# Designing a minibinder for a wild rice leucine-rich repeat protein

An exposed β-strand poses a chemical problem: its backbone offers hydrogen bonds, but water satisfies those just as well. A binder must match that backbone and also fit the mix of greasy and charged side chains around it. Here a 66-residue minibinder faces such a site on a disease resistance R13L4/SHOC-2-like LRR domain-containing protein from Oryza meyeriana var. granulata.

Target sequence: MPSTSPPRENLQSLKLKGELGELPQWIGKLQNLVKLRLEYTKLENPDAAIKVLGALPSLAILHLLEDSFKSGEAGIRLNFRPEDKMFPSLRMLLVSYISELESVKFETGAMPKLELLQFDVSSACRAGFFSGLELLPSLKEFMLDSYSYKDDFMKDLQNQLDKNPNRPILKRY

Starting binder: DVTKDLTLVLVSSSKRGKDAMNAAALALLSPEDDDEDGVITVPVDDGDNPNAFVKAHLIRRRSSDV

This is the structural model for those sequences.
Amino acid sequence: MPSTSPPRENLQSLKLKGELGELPQWIGKLQNLVKLRLEYTKLENPDAAIKVLGALPSLAILHLLEDSFKSGEAGIRLNFRPEDKMFPSLRMLLVSYISELESVKFETGAMPKLELLQFDVSSACRAGFFSGLELLPSLKEFMLDSYSYKDDFMKDLQNQLDKNPNRPILKRY
Amino acid sequence: DVTKDLTLVLVSSSKRGKDAMNAAALALLSPEDDDEDGVITVPVDDGDNPNAFVKAHLIRRRSSDV
């Protein structure tokens, strides 16, 4: 069986900046992609985008930066579901301030190799903003910016990390 | 068999830039033997912004660097 690697499939790093609304269809075919950075892409359907990106077999580093998702009336909810071992190789997830991000949820089985989470989120976040951090089986470190957050948010975050069997370290930067 | 680190940077100045971004990506990622650094700018048909564009930059690095 001849091995074919079109240039698109050999791409290892991709940065997209500027309004797209939805991911280009060819992104799902980037079998060797290791790093992806999105900025100002204003993706309209977070679940659709997450499903495409989560199927990438080699993706190890994902940066979701400013306005990666479009702000709508209902806000933005990121849910990382275990369908098909979503994000099988992901080791680092960076989420920078995403306007109107209301929640981030990790379900059992998602991101099995994720070691580092880094978040810059609104100081208005309350308890329940994160859920499922205790379910991340490889998580070693959670990095949060040094802004002053509500007491209930910080207590809930630390409680989830304490329940994680890996005992991931919460770092402020 | 030399492995090269290949990075593509796509920037759009218009919400209507998706098709141009796809075209720029396909042009730069073609399997043609192109020795030039891949920088192209594709105009975007945005009736309210005649200067709209997509800029694409393909960076080819050898995997043995630092």

The binder's first strand initially pairs with the target from Gln12 to Lys17, while its first helix lies against the target's Arg8, Leu20 and Trp26. Each round makes substitutions in the parent sequence, the best binder so far. All structures and binding effects here are computed, not measured.

## Round 1: V11L

V11L leaves predicted affinity essentially unchanged. The binder's Val11 only grazes the target's Lys17, and leucine finds no lasting partner. The pose shifts, adding backbone hydrogen bonds from the binder's Lys4, but the parent sequence stays.

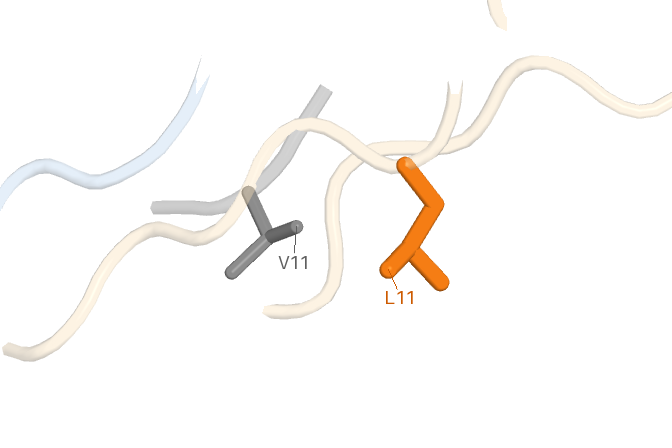
V11L, with the old binder overlaid on the new pose and no target residue close enough to draw; close-ups show old side chains gray, new ones orange and target residues blue. Each close-up shows one of several predicted models, with close polar atoms joined by dashes; the text counts only contacts that most of the models share.

## Round 2: K15L/L29F

K15L/L29F is predicted to weaken binding. In the parent's helix, Lys15 rests against the target's Glu19 and Leu29 against its Arg8. The variant has no reliable docked arrangement, so neither substitution can be singled out, and both are dropped.

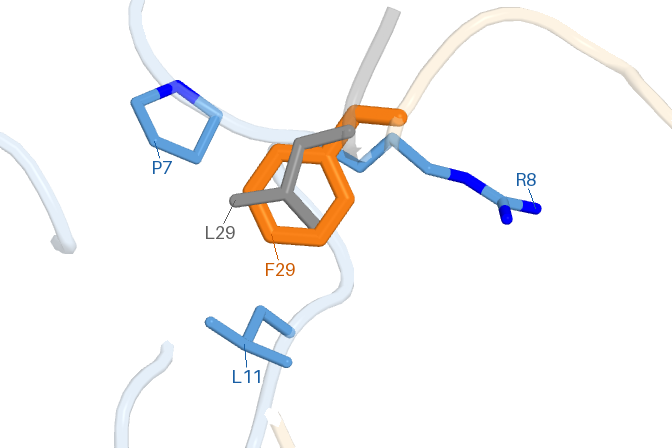
L29F with the target's Pro7, Arg8 and Leu11.

## Round 3: K4Y/S30N

K4Y/S30N gives a large predicted gain. On the binder's first strand, Lys4 merely brushed the target's Gln12. Tyrosine packs against the target's Pro7, Asn10 and Leu11, and its backbone hydrogen-bonds to Asn10, Gln12 and Ser13. In the helix, Asn30 hydrogen-bonds to the target's Arg8, where serine had no steady contact.

The pose shifts, and the binder's Lys18 loses its salt bridge to the target's Glu22. An aromatic ring plausibly covers this partly nonpolar patch better than a charged lysine, though the two substitutions share the credit. This becomes the parent sequence.

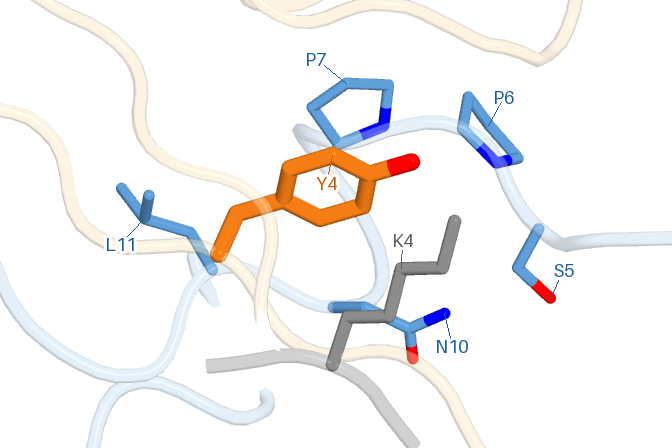
K4Y with the target's Ser5, Pro6, Pro7, Asn10 and Leu11, the old binder overlaid on the new pose.

## Round 4: L29F

On its own, L29F is expected to reduce affinity sharply. The binder's Leu29 nestles among the target's Pro7, Arg8, Leu11 and Trp26. Phenylalanine loses the Leu11 contact and a backbone hydrogen bond to Arg8, while the binder's Leu26 comes off Trp26. The rigid ring seems to fit this spot poorly, and leucine stays.

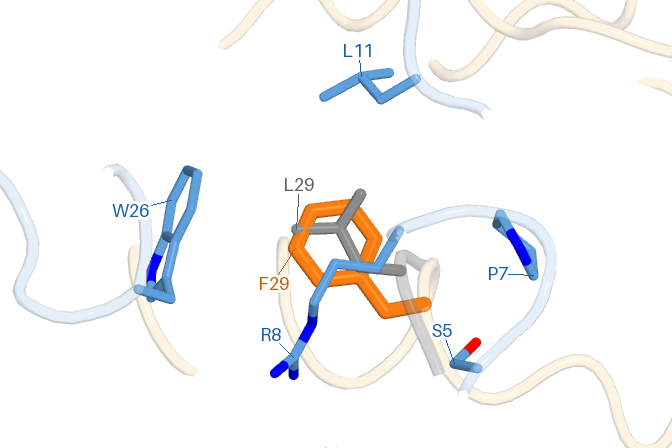
L29F with the target's Ser5, Pro7, Arg8, Leu11 and Trp26.

## Round 5: L10D

Predicted affinity decreases steeply with L10D. The parent's Leu10, on the first strand, makes a backbone hydrogen bond to the target's Lys17, whereas the variant cannot be placed with confidence. Aspartate has the same backbone groups, but it is a poor strand former and costly to bury, which may unsettle the pairing. It is discarded.

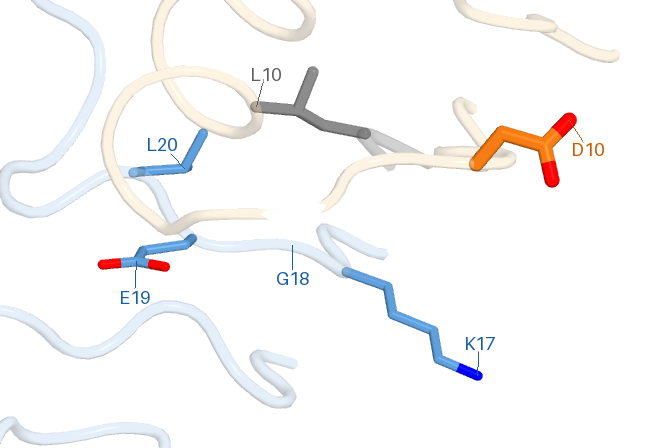
L10D with the target's Lys17, Gly18, Glu19 and Leu20, the variant overlaid on the earlier pose.

## Round 6: A25L

A25L is computed to be strongly unfavorable. The binder's Ala25 sets its methyl group against the target's Trp26, and with leucine no convincing complex emerges. The helix probably sits too close to the indole ring for a larger side chain, so alanine remains.

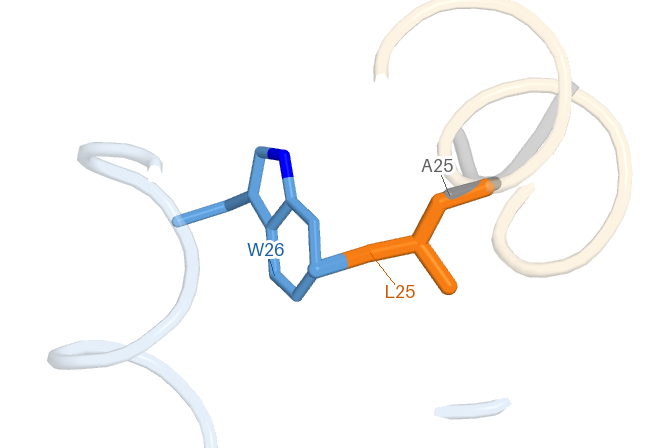
A25L with the target's Trp26.

## Round 7: Y4Q/L26I

Y4Q/L26I brings a large predicted loss. The binder's Gln4 only skims the target's Gln12, giving up tyrosine's packing and backbone hydrogen bonds. In the helix, Ile26 loses leucine's contact with the target's Trp26, and the pose shifts. The result is consistent with a need for a ring at position 4, but either substitution could be responsible. Neither is kept.

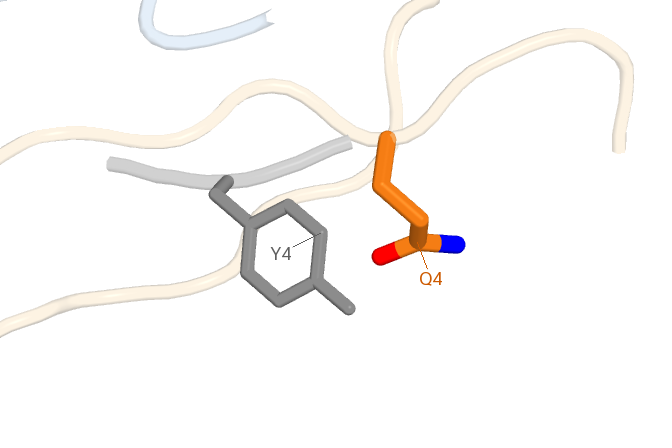
Y4Q, with the old binder overlaid on the new pose and no target residue close enough to draw.

## Round 8: L6Y/T7I/L58I

L6Y/T7I/L58I is predicted to weaken binding greatly. The parent's Leu6 packs against the target's Leu11 and Leu14 in the middle of the strand pairing. Its Thr7 touches the target's Lys15, and Leu58, on the third strand, touches Pro7. Tyrosine might crowd the two target leucines, but without a trustworthy pose the cause is open. The parent stands.

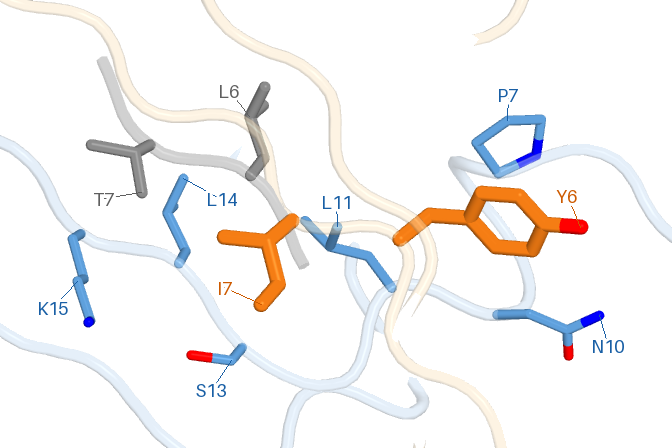
L6Y and T7I with the target's Pro7, Asn10, Leu11, Ser13, Leu14 and Lys15, the variant overlaid on the earlier pose.

## Round 9: P31S

P31S is expected to enhance affinity. Pro31, in the loop after the binder's helix, packs against the target's Pro7, while serine makes only glancing contact with Pro6 and Pro7. The contacts do not explain the gain, though a less constrained loop may settle more easily. Serine joins the parent sequence.

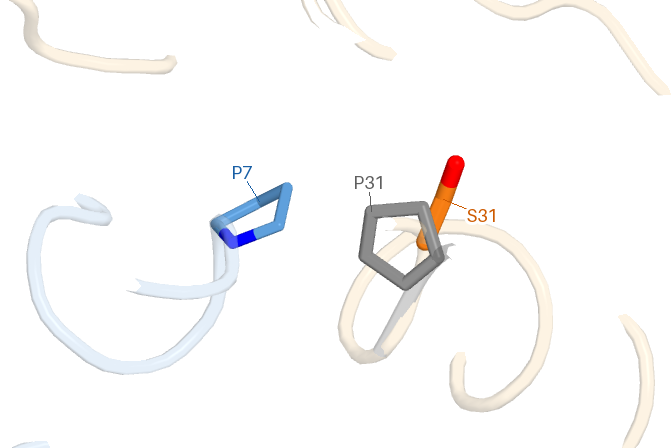
P31S with the target's Pro7.

## Round 10: Y4F/L8V/M21F

Predicted affinity increases with Y4F/L8V/M21F. The binder's Phe4 packs against the target's Arg8 and Asn10, leaving Pro7 and Leu11 and losing the backbone bond to Ser13. Val8, a good strand former, keeps its backbone bonds and its contact with the target's Leu16 but no longer reaches Trp26. In the helix, Phe21 covers the target's Leu16 and Leu20, where methionine met only Leu20.

The target's Arg8 also changes partners, losing the binder's Asn30 and gaining hydrogen bonds to the backbone of Leu28, Ser31 and Asp33. Broader nonpolar cover and a better-held arginine may both help. All three substitutions are carried forward, with their separate effects unknown.

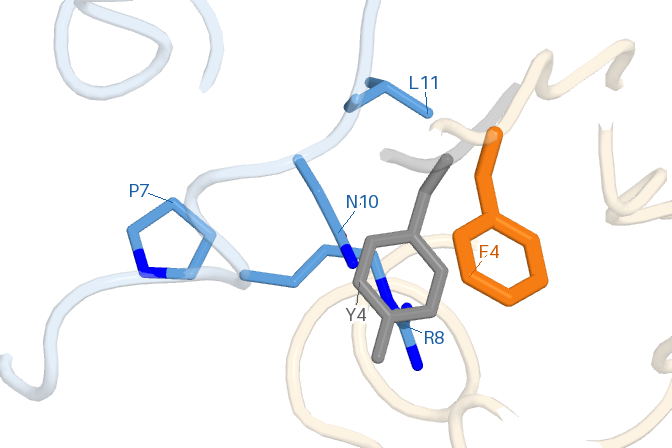
Y4F with the target's Pro7, Arg8, Asn10 and Leu11.

## Round 11: T3V/D33E

T3V/D33E is computed to be about neutral. The binder's Val3 replaces threonine's hydrogen bond to the target's Gln12 with packing, and the binder's Arg61 picks up a bond to that glutamine. Glu33 keeps the loop's bond to the target's Arg8, as suits an interaction made through the backbone. The parent is retained.

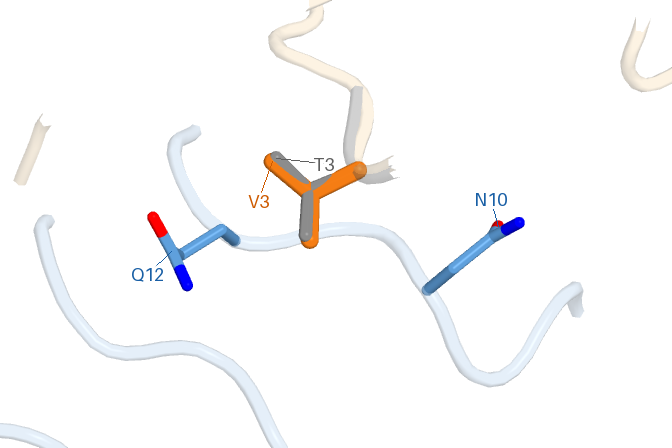
T3V with the target's Asn10 and Gln12.

## Round 12: S12T/L58Y

S12T/L58Y is expected to reduce affinity substantially. Serine or threonine at the binder's loop position 12 hardly reaches the target's Glu19. Position 58 changes more: leucine packs against the target's Arg8, but tyrosine meets Leu11 instead. The binder's Phe4 also leaves Arg8 and loses its backbone bond to Asn10, despite gaining other contacts. The bulkier ring may drive this rearrangement, though it is not tested alone. Both substitutions are dropped.

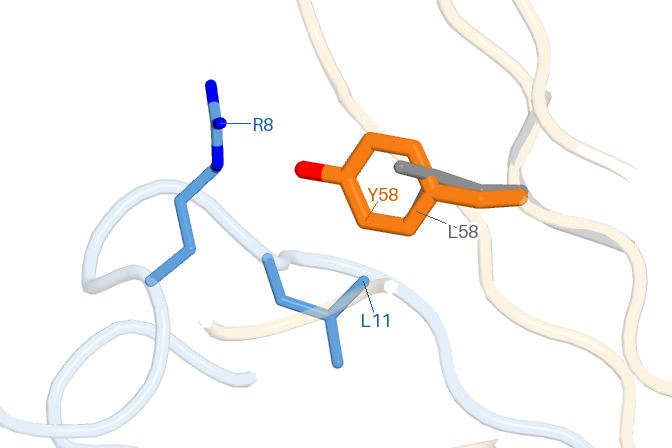
L58Y with the target's Arg8 and Leu11.

## Round 13: L29F

In the current parent, L29F produces a large predicted loss. Phenylalanine touches the target's Pro7, Arg8, Leu11 and Leu30, but gives up leucine's Trp26 contact and backbone bond to Arg8. The binder's Leu28, Ser31 and Asp33 lose their bonds to that arginine too. Extra packing apparently cannot pay for the broken network, so leucine stays.

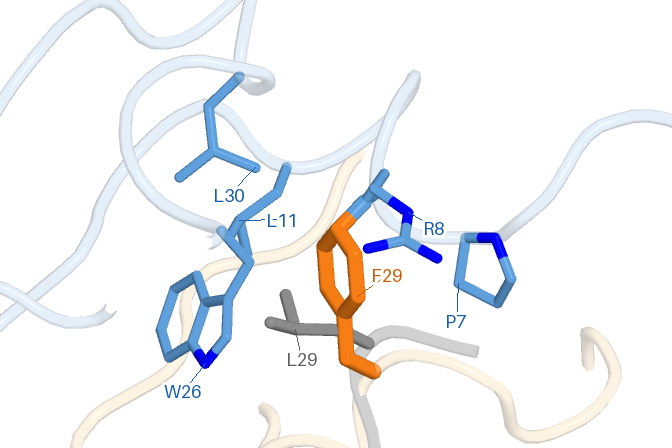
L29F with the target's Pro7, Arg8, Leu11, Trp26 and Leu30.

## Round 14: V2I/L29D/L58K

V2I/L29D/L58K is computed to be highly unfavorable. The binder's Ile2, like valine, just brushes the target's Asn10. Asp29 packs against the target's Pro7 and Arg8 and hydrogen-bonds to the arginine's backbone, but abandons Trp26. Lys58 loses leucine's contact with the target's Arg8, as does Phe4. Charging two nonpolar contact positions is a likely cause, and the variant is set aside.

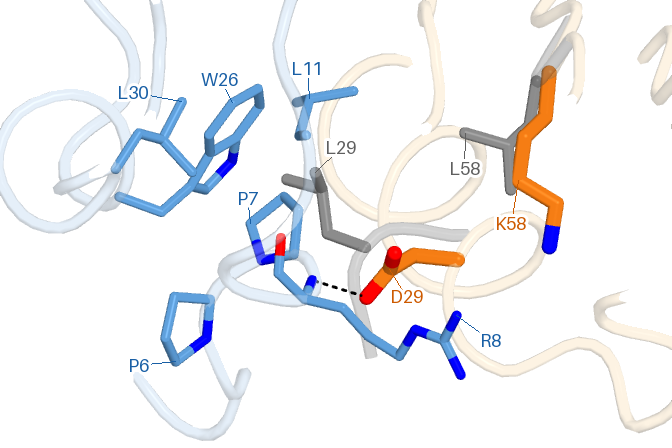
L29D and L58K with the target's Pro6, Pro7, Arg8, Leu11, Trp26 and Leu30.

## Round 15: L29R

L29R is predicted to weaken binding severely. The binder's Arg29 packs only against the target's Pro7, losing both Trp26 and the backbone bond to Arg8. The binder's Leu26 also leaves Trp26, and Asp33 and Asp34 each lose a hydrogen bond. Taken with phenylalanine and aspartate, this suggests that the position needs both leucine's shape and its nonpolar character. The parent is unchanged.

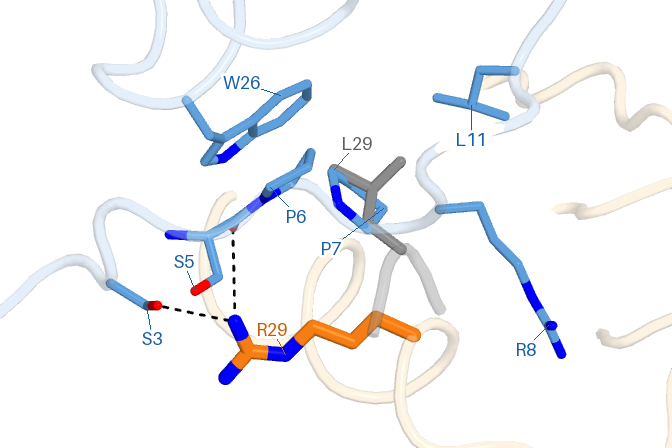
L29R with the target's Ser3, Ser5, Pro6, Pro7, Arg8, Leu11 and Trp26.

## Round 16: A25R/E32V/L58M

With A25R/E32V/L58M, predicted affinity decreases markedly. The parent's Ala25 lies against the target's Trp26, its Leu58 packs against Arg8, and its loop residue Glu32 grazes that same arginine. The variant yields no dependable pose. Crowding at position 25 would agree with A25L, but the other substitutions may contribute. None is kept.

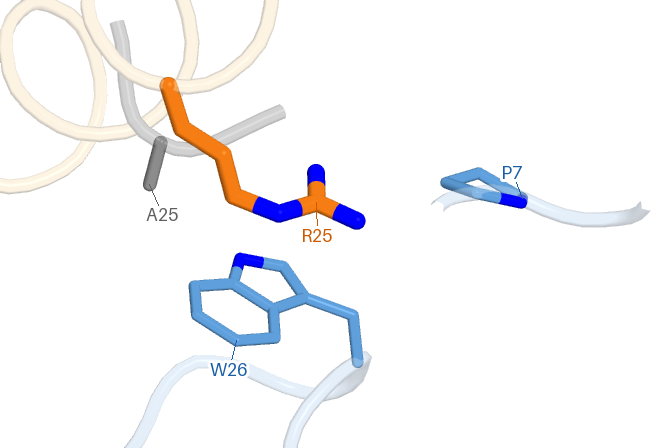
A25R with the target's Pro7 and Trp26.

## What this target wants from a binder

The best design comes from round 10 and differs from the start by K4F/L8V/M21F/S30N/P31S. Its interface is modelled with confidence, and its predicted binding is far stronger than the starting binder's.

Final binder: DVTFDLTVVLVSSSKRGKDAFNAAALALLNSEDDDEDGVITVPVDDGDNPNAFVKAHLIRRRSSDV

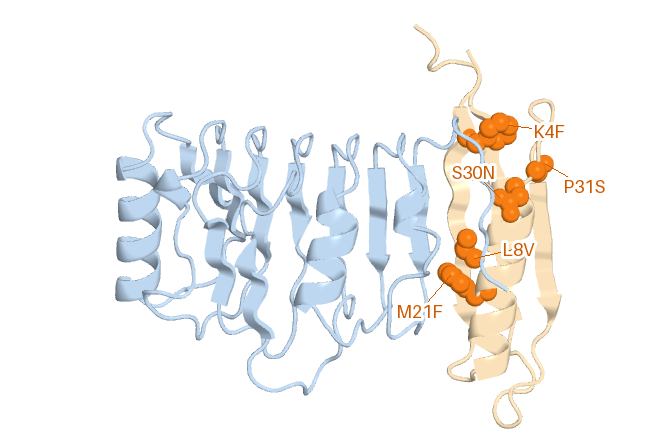
The final complex, with the target pale blue, the binder pale orange and side chains that differ from the start as orange spheres.

The predictions favor a binder strand that pairs with the target from Asn10 to Lys17 through the backbone of positions 4, 6, 8 and 10. The best designs have an aromatic ring at 4 and aliphatic side chains at the other three. On the helix, the favored arrangement puts Phe21 over the target's Leu16 and Leu20, with a small Ala25 and leucines at 26 and 29 against its Trp26.

The target's Arg8 is held by backbone groups at binder positions 28, 29, 31 and 33, a salt bridge from Asp34, and packing from Phe4 and Leu58. In that loop, serine is favored over proline at 31.

The predictions argue most clearly against aspartate at binder position 10, extra bulk at 25, and a ring or charge at 29. Replacing Leu58 also looks risky, although it is only ever changed alongside other residues.